# Fitting a helical minibinder to the strands of HslJ

The surface covered by this binder is a patch of β-strands and adjoining loops on the heat shock protein HslJ from *Pseudoxanthobacter soli*. Its middle is largely nonpolar, while its rim offers charged and hydrogen-bonding groups. All structures and binding effects described here are a prediction model's presumably reasonable guesses, and none was measured.

Target sequence, possibly one domain of the protein: MAGGGGLDGNWRIVDVDGKPVPKDSGLKITFKDATISGFAGCNTFKGPYMFHGTGAQTVAVGPLRTTRKACAAPVMALETAILRDVGTAHQINRADDGSVVFTNETGKITLRIEQVFD

Starting binder, 91 residues: NDEDYYDEELYDAQLRLIERVVRREMRRMVGDDPEERRLLRRFLRELRRFIRRRRGQPGRVNFATIVREANRFMRRFERDLRRLRRRRRRQ

Computed backbone of the complex, before any changes:
């Protein structure tokens, strides 16, 4: 359960706020050395995270630093949602099918991600 | 930048996150009892020393390790708090 909750590696984002996204979107999250990073559609992001609490599923995510490119409005809207859902994550859990889900403080599933095997 | 072996801003942000989380969790566990507040104050001083020590070692310590140390610190606080509460009940 050290640092990364067993999540270290590269992950493809497959659902955002309950809506599927294309597998070839390039939308991704990487966990490494207590750092969460990725690509949110227009910009990359990076910030600290930490699992804590008794269940080892409770997480805190620190401020995300992003690149500052401008893209079309629908791309920016999706990026805003992804960055919010990463930044407000309260729990990150592995689902029965092997995917990983982010849950916010209200208990809503916000992101689903799938592991990328090279 | 090839000369920047580690990201100082990310390092500082990670230590601030750890401190914020640990402080908040310890405060959440404690009520109004003076002995509990004294225990909390003692651990908050230890937390500040822990963070200062790590801030002096930038780029040399794996963050997953620092997170494990922080979680062990929180568990020690919880155990000491439980011991304090048990002693009070017996009295």
């Amino acid at each position: 359960m050290a640092g990364g909750g067993g999540l270290d590696g590269n992950w493809r984002i497959v659902d955002v706020d309950g809506k599927p996204v294309p597998k070839d979107s390039g939308l991704k999250i990487t966990f490494k050395d207590a750092t969460i990073s990725g690509f949110a559609g227009c910009n990359t992001f990076k910030g600290p995270y930490m699992f804590h609490g008794t269940g080892a599923q409770t997480v805190a995510v620190g401020p995300l630093r992003t690149t500052r490119k401008a893209c079309a409005a629908p791309v920016m809207a999706l990026e805003t949602a992804i960055l919010r859902d990463v930044g407000t994550a309260h729990q990150i859990n592995r689902a029965d099918d092997g995917s990983v889900v982010f849950t916010n403080e209200t208990g809503k599933i916000t992101l689903r991600i799938e592991q990328v095997f090279d | 930048n090839d000369e920047d072996y580690y990201d100082e801003e990310l390092y500082d942000a990670q230590l601030r996150l750890i401190e914020r989380v640990v402080r908040r969790e310890m405060r959440r566990m404690v009520g109004d009892d003076p002995e509990e507040r004294r225990l909390l104050r003692r651990f908050l001083r230890e937390l500040r020393r822990f963070i200062r020590r790590r801030r002096g070692q930038p780029g040399r310590v794996n963050f997953a390790t620092i997170v494990r140390e922080a979680n062990r610190f929180m568990r020690r606080f919880e155990r000491d708090l439980r011991r304090l509460r048990r002693r009070r009940r017996r009295q």

At the outset, the binder's first helix lay across the strands, with Leu17 against target Pro48, Tyr49, Met50 and Ala60 to Gly62. Binder Asp7 and Glu9 formed salt bridges with target Arg65. The start of the third helix met target Asp33, and binder Asn71, farther along, hydrogen-bonded to the backbone of target Phe51.

A script chose the substitutions, all in the binder. Each design was built on and compared with the current lead, initially the starting sequence.

## Design 1: methionine in place of Ile18, proline in place of Ala64, histidine in place of Val67

Together these made the modelled interaction much weaker, and they were dropped. Met18 and His67 still lay against target Met50, but Pro64 lost alanine's backbone hydrogen bond to target Asp33, plausibly because proline has no amide hydrogen. Binder Glu25 gained a hydrogen bond to target His52, while Asn71 lost its bond to target Phe51. No one substitution could be blamed.

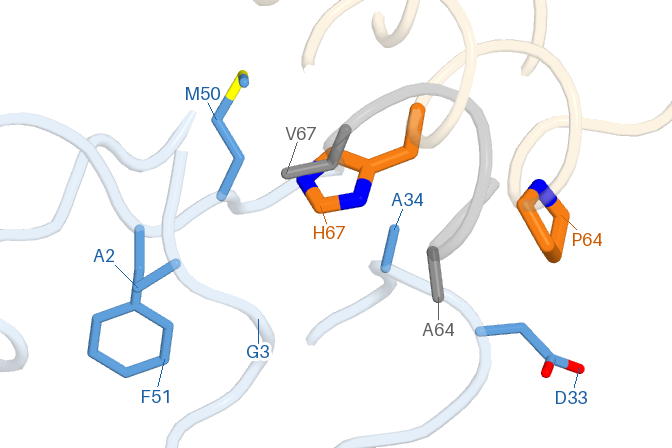
Histidine in place of Val67 and proline in place of Ala64 near target Asp33 and Met50, with old side chains gray, new ones orange and target residues blue. Dashes in these pictures mark polar contacts in a single prediction; the description keeps to bonds found in a majority of the models.

## Design 2: serine in place of Gly31, isoleucine in place of Leu44, isoleucine in place of Val67

This set was predicted to be strongly deleterious and was discarded. The binder could no longer be placed reliably. Only Val67 had been in steady contact with the target, at Met50, but changes to loop residue Gly31 or second-helix Leu44 could have disturbed the binder's own fold.

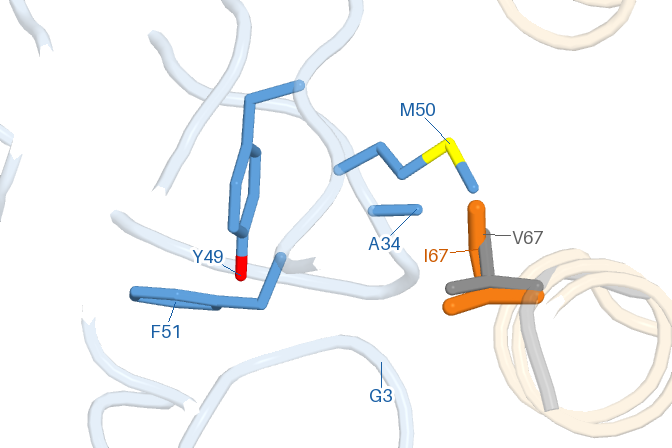
Isoleucine in place of Val67, laid onto the earlier pose near target Ala34, Met50 and Phe51.

## Design 3: arginine in place of Asn71

The modelled interaction got weaker, so asparagine stayed. The longer arginine rested against target Met1 and gave up the hydrogen bond to the Phe51 backbone. Binder Ala64 also lost its bond to target Asp33, and Glu25 its contact with His52. A short amide probably suits the exposed strand backbone better.

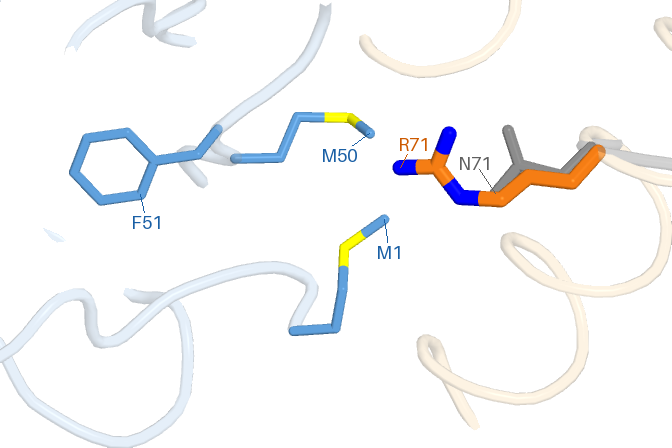
Arginine in place of Asn71 near target Met1, Met50 and Phe51, with the old binder laid onto the new pose.

## Design 4: glutamine in place of Glu19

This substitution was predicted to be neutral and was not kept. Although position 19 is on the first helix, neither side chain steadily touched the target, which probably explains why removing the charge mattered so little.

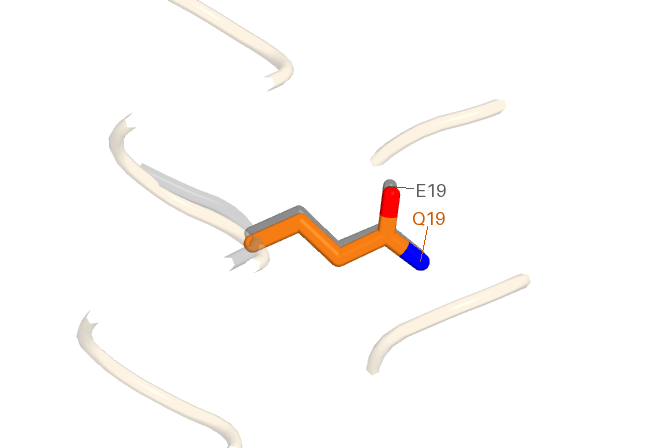
Glutamine in place of Glu19, with no target residue close enough to be drawn.

## Design 5: aspartate in place of Glu25

The modelled interaction got stronger, and this design became the current lead. Glutamate had simply leaned against His52 in a target loop, whereas aspartate hydrogen-bonded to it. Being one methylene shorter, it may have held the same carboxylate at a better distance, with less flexibility to lose.

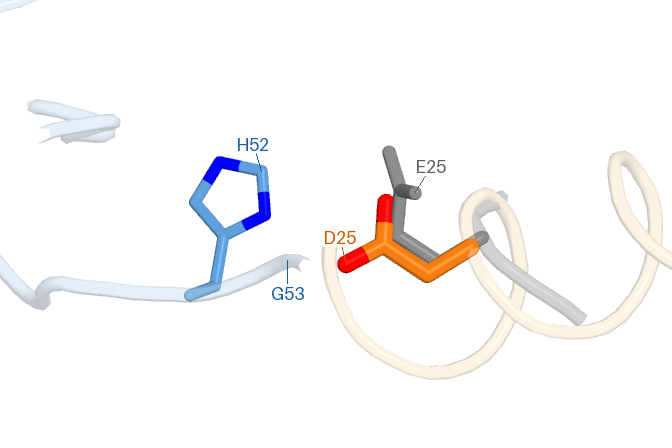
Aspartate in place of Glu25 beside target His52 and Gly53.

## Design 6: tyrosine in place of Leu10

The change was predicted to be strongly deleterious, and leucine remained. Leucine had covered target Lys46 and Gly47. Tyrosine also reached Pro48 and hydrogen-bonded to Thr35 and the Gly47 backbone. Elsewhere, however, binder Ala13 left target Pro48, Phe63 shifted its packing from target Asp33 to Ala34, and Ala64 lost its bond to Asp33. Accommodating the ring may have cost more than its new contacts returned.

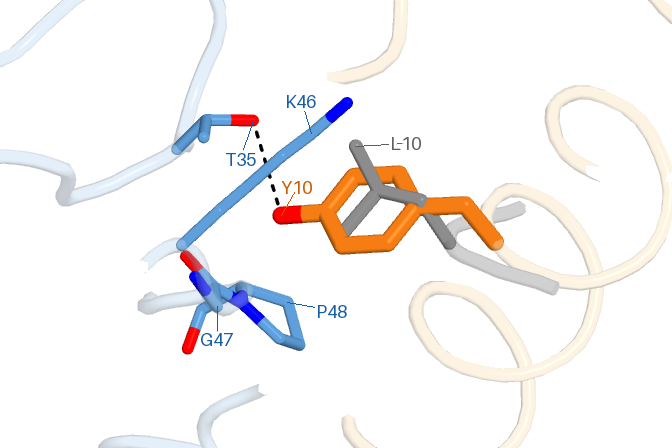
Tyrosine in place of Leu10 beside target Thr35, Lys46, Gly47 and Pro48.

## Design 7: phenylalanine in place of Leu10, asparagine in place of Val21, valine in place of Arg68

The modelled interaction became far weaker, and all three were set aside. No dependable pose emerged. Val21 had lain against target Met50 and His52, where a polar amide may fit poorly, and the ring at position 10 added bulk. Arg68 had only grazed target Met1. Their separate effects could not be resolved.

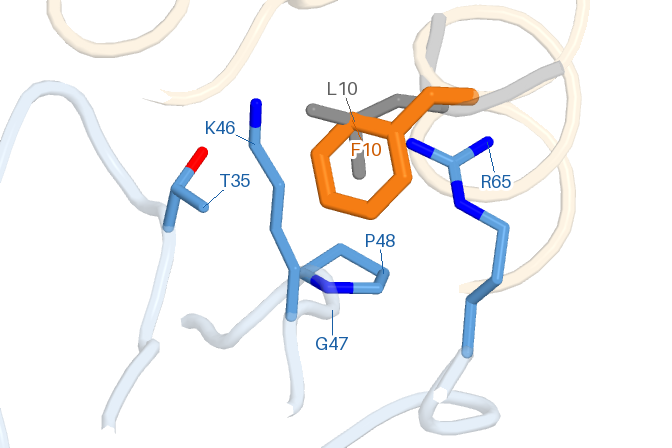
Phenylalanine in place of Leu10, laid onto the earlier pose near target Thr35, Lys46 to Pro48 and Arg65.

## Design 8: glutamate in place of Asn71

Glutamate was predicted to be highly deleterious and was rejected. In the current lead, Asn71 only brushed target Met50, Phe51 and His52, yet replacing it left the binding mode uncertain. Those light contacts hardly explain the loss, though a carboxylate, unlike an amide, cannot donate a hydrogen bond to a backbone carbonyl.

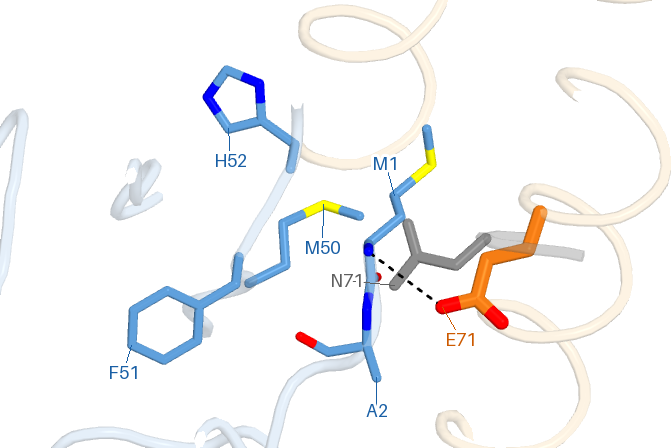
Glutamate in place of Asn71 near target Met50, Phe51 and His52.

## Design 9: methionine in place of Gln14, phenylalanine in place of Leu17, tyrosine in place of Glu78

This combination was predicted to be beneficial, and all three entered the current lead. Met14 kept glutamine's contact with target Pro48 and added Ala34. Phe17 covered the same central strand residues as leucine, with a broader side chain. On the third helix, Tyr78 settled against target Thr54, which glutamate had scarcely reached.

Binder Asp25 also nestled against target His52 and gained a hydrogen bond to the Gly53 backbone, while Leu10 drew away from target Gly47 and Ala13 from Pro48. Greater nonpolar burial is a plausible cause of the gain, but the credit belongs to the set.

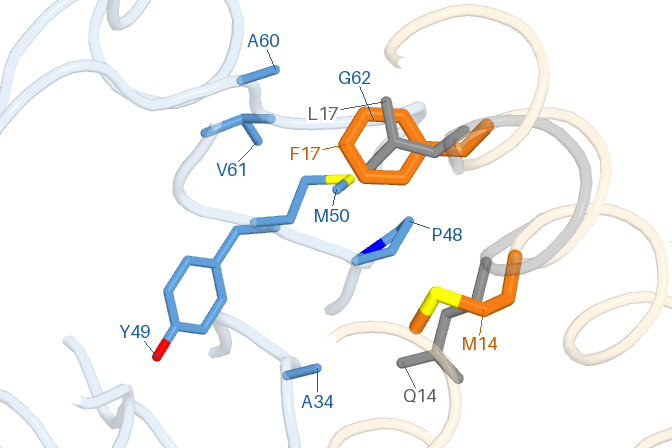
Phenylalanine in place of Leu17 and methionine in place of Gln14 near target Ala34, Pro48 to Met50 and Ala60 to Gly62.

## Design 10: aspartate in place of Glu9, valine in place of Leu10, tyrosine in place of Phe17

These made the modelled interaction much weaker and went no further. The complex had no trustworthy arrangement. Shortening Glu9 may have strained its salt bridge to target Arg65, valine favors helices less than leucine, and Tyr17 would bring a hydroxyl to the nonpolar center. Any of these could have contributed.

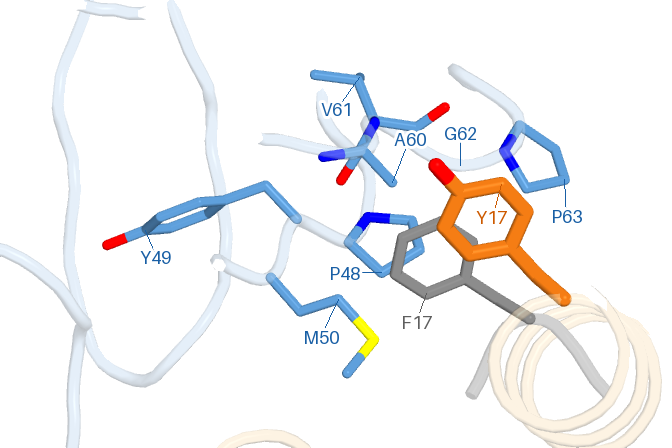
Tyrosine in place of Phe17 near target Pro48 to Met50 and Ala60 to Pro63.

## Design 11: lysine in place of Val21, tyrosine in place of Phe63, valine in place of Ala64

The trio was predicted to be severely deleterious, leaving the current lead unchanged. The binder shifted on the target. Lys21 met Ala60 instead of Met50 and His52, Tyr63 moved to Gly47 and Pro48, and Val64 only skimmed Thr35. The backbone hydrogen bonds from positions 63 and 64 to target Asp33 vanished, as did Asp25's bond to Gly53, suggesting that the binder had lost its register at opposite edges of the site.

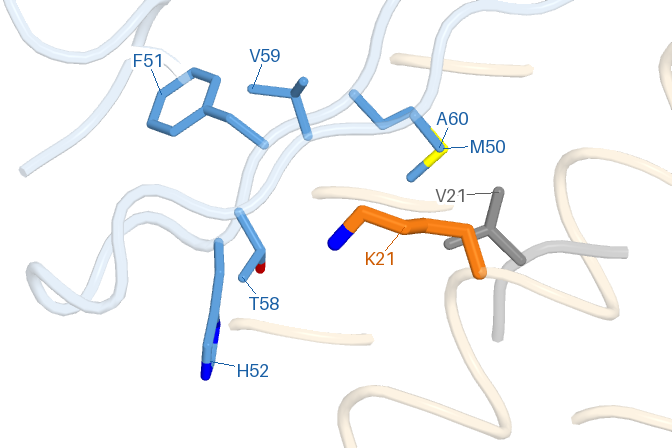
Lysine in place of Val21 near target Met50, His52 and Ala60.

## Design 12: arginine in place of Asn71

In this newer background, the modelled interaction again got weaker, and asparagine was retained. Its hydrogen bond to target Phe51, present in the current lead, gave way to glancing contacts with the target's N-terminus, Met50 and Phe51. Binder Phe63 lost its backbone bond to target Asp33, and Met14 left Ala34. New packing, including Phe17 against target Pro63, apparently did not compensate.

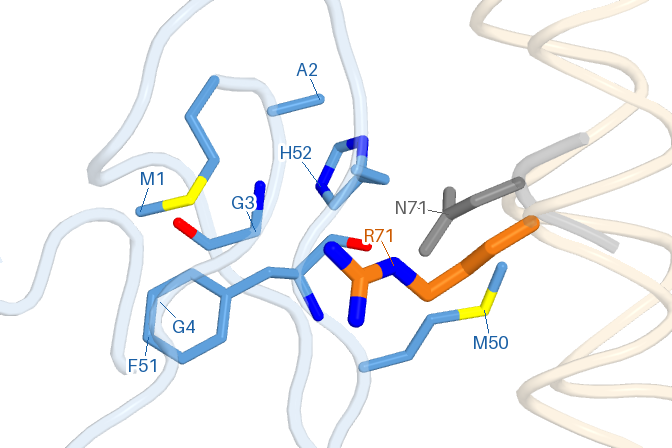
Arginine in place of Asn71 near target Met1 to Gly4 and Met50 to His52.

## Design 13: proline in place of Asn62

The modelled interaction was essentially unchanged, and proline was not adopted. This loop position, just before the third helix, went from resting against target Asp33 to hardly meeting it. The asparagine's contact therefore seemed dispensable.

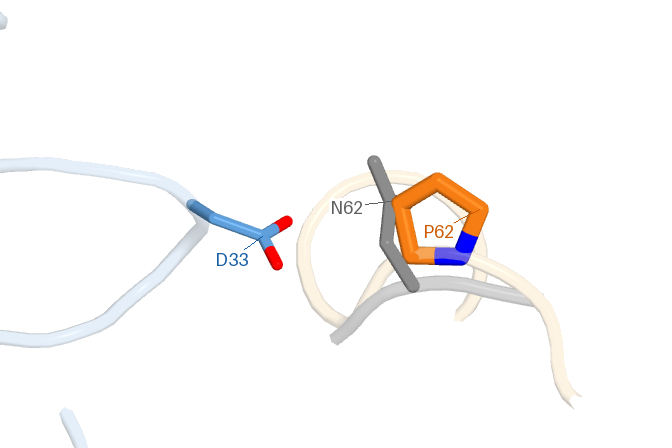
Proline in place of Asn62 beside target Asp33.

## Design 14: proline in place of Arg68

Here proline was predicted to be strongly deleterious and was discarded. Neither residue made steady target contact, but binder Asn62 came away from target Asp33, and Phe63 and Ala64 lost their backbone bonds to it. Proline inside the third helix probably distorted the turns that position those residues.

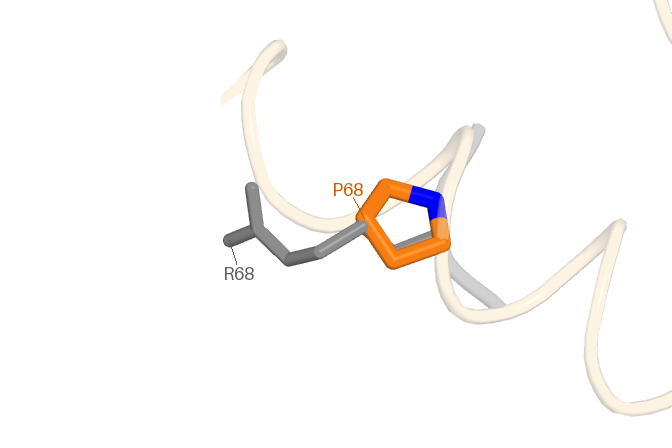
Proline in place of Arg68, with no target residue close enough to be drawn.

## Design 15: tyrosine in place of Leu10

This time the modelled interaction got stronger, and the design became the current lead. Leucine had by now only a faint contact with target Arg65. Tyrosine lay against Lys46, Gly47, Pro48 and Arg65, and hydrogen-bonded to Thr35 and the Gly47 backbone.

These were nearly the contacts of design 6, but the grip on target Asp33 now survived. The two backgrounds differed only by Met14, Phe17 and Tyr78, which together may have seated the binder so that the ring fitted without strain.

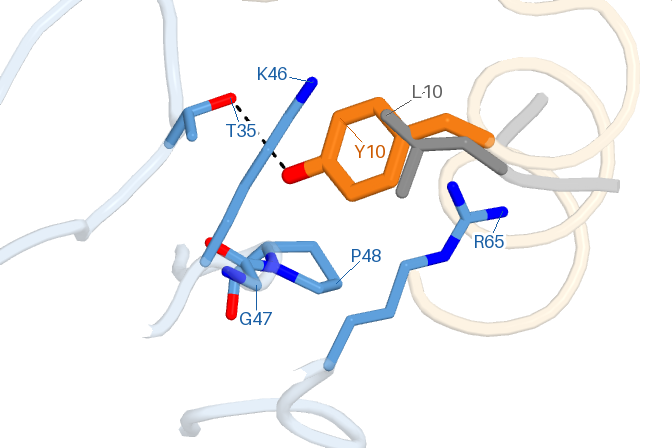
Tyrosine in place of Leu10 beside target Thr35, Lys46 to Pro48 and Arg65.

## Design 16: methionine in place of Phe63, proline in place of Arg68, arginine in place of Asn71

The combination was predicted to be deleterious and was not carried forward. Met63 made only passing contact with target Asp33 to Thr35, the backbone bonds to Asp33 disappeared, and Arg71 lost the bond to Phe51. Binder Tyr78 also left target Thr54, suggesting that the third helix had loosened along its length. Pro68 and Arg71 had each fared poorly alone, so methionine's own effect remained unknown.

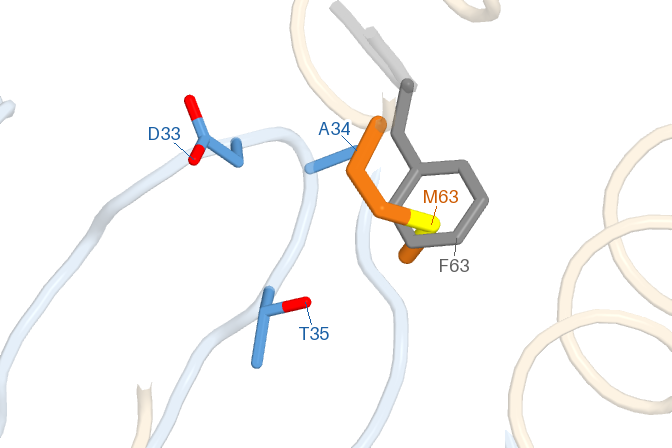
Methionine in place of Phe63 near target Asp33, Ala34 and Thr35.

## What this target wants from a binder

Design 15 was the best overall, with a confidently modelled interface and a far stronger predicted interaction than the start. It carried Tyr10, Met14, Phe17, Asp25 and Tyr78.

Final sequence: NDEDYYDEEYYDAMLRFIERVVRRDMRRMVGDDPEERRLLRRFLRELRRFIRRRRGQPGRVNFATIVREANRFMRRFYRDLRRLRRRRRRQ

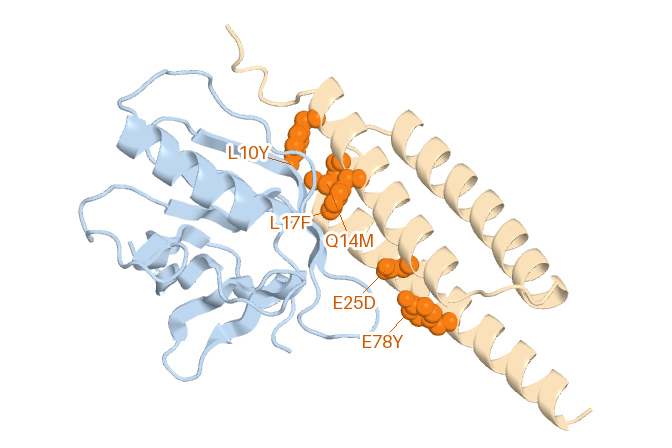
The final complex, with the target pale blue, the binder pale orange and side chains that differ from the start as orange spheres.

The predictions favor a nonpolar helical face across the target's strands. Binder Phe17 covers the center, Met14 lies against target Ala34 and Pro48, and Ile18, Val21 and Val67 surround target Met50. Tyr78 extends the coverage to target Thr54. Tyrosine at position 10 adds both packing and hydrogen bonds, but was favored only once Met14, Phe17 and Tyr78 were present.

Around the rim, the models favor well-placed polar groups: a short carboxylate at binder position 25 for target His52 and Gly53, and asparagine at 71 for the Phe51 backbone. The best design also kept acidic residues at 7 and 9 beside target Arg65, and the backbone bonds from Phe63 and Ala64 to target Asp33. Positions 19 and 62 tolerated the substitutions tried.

The predictions argue against long charged residues at 71, proline within the third helix, and changes that loosen the hold on target Asp33. Polar groups at 17 or 21 also look unfavorable, although they were tried only alongside other substitutions.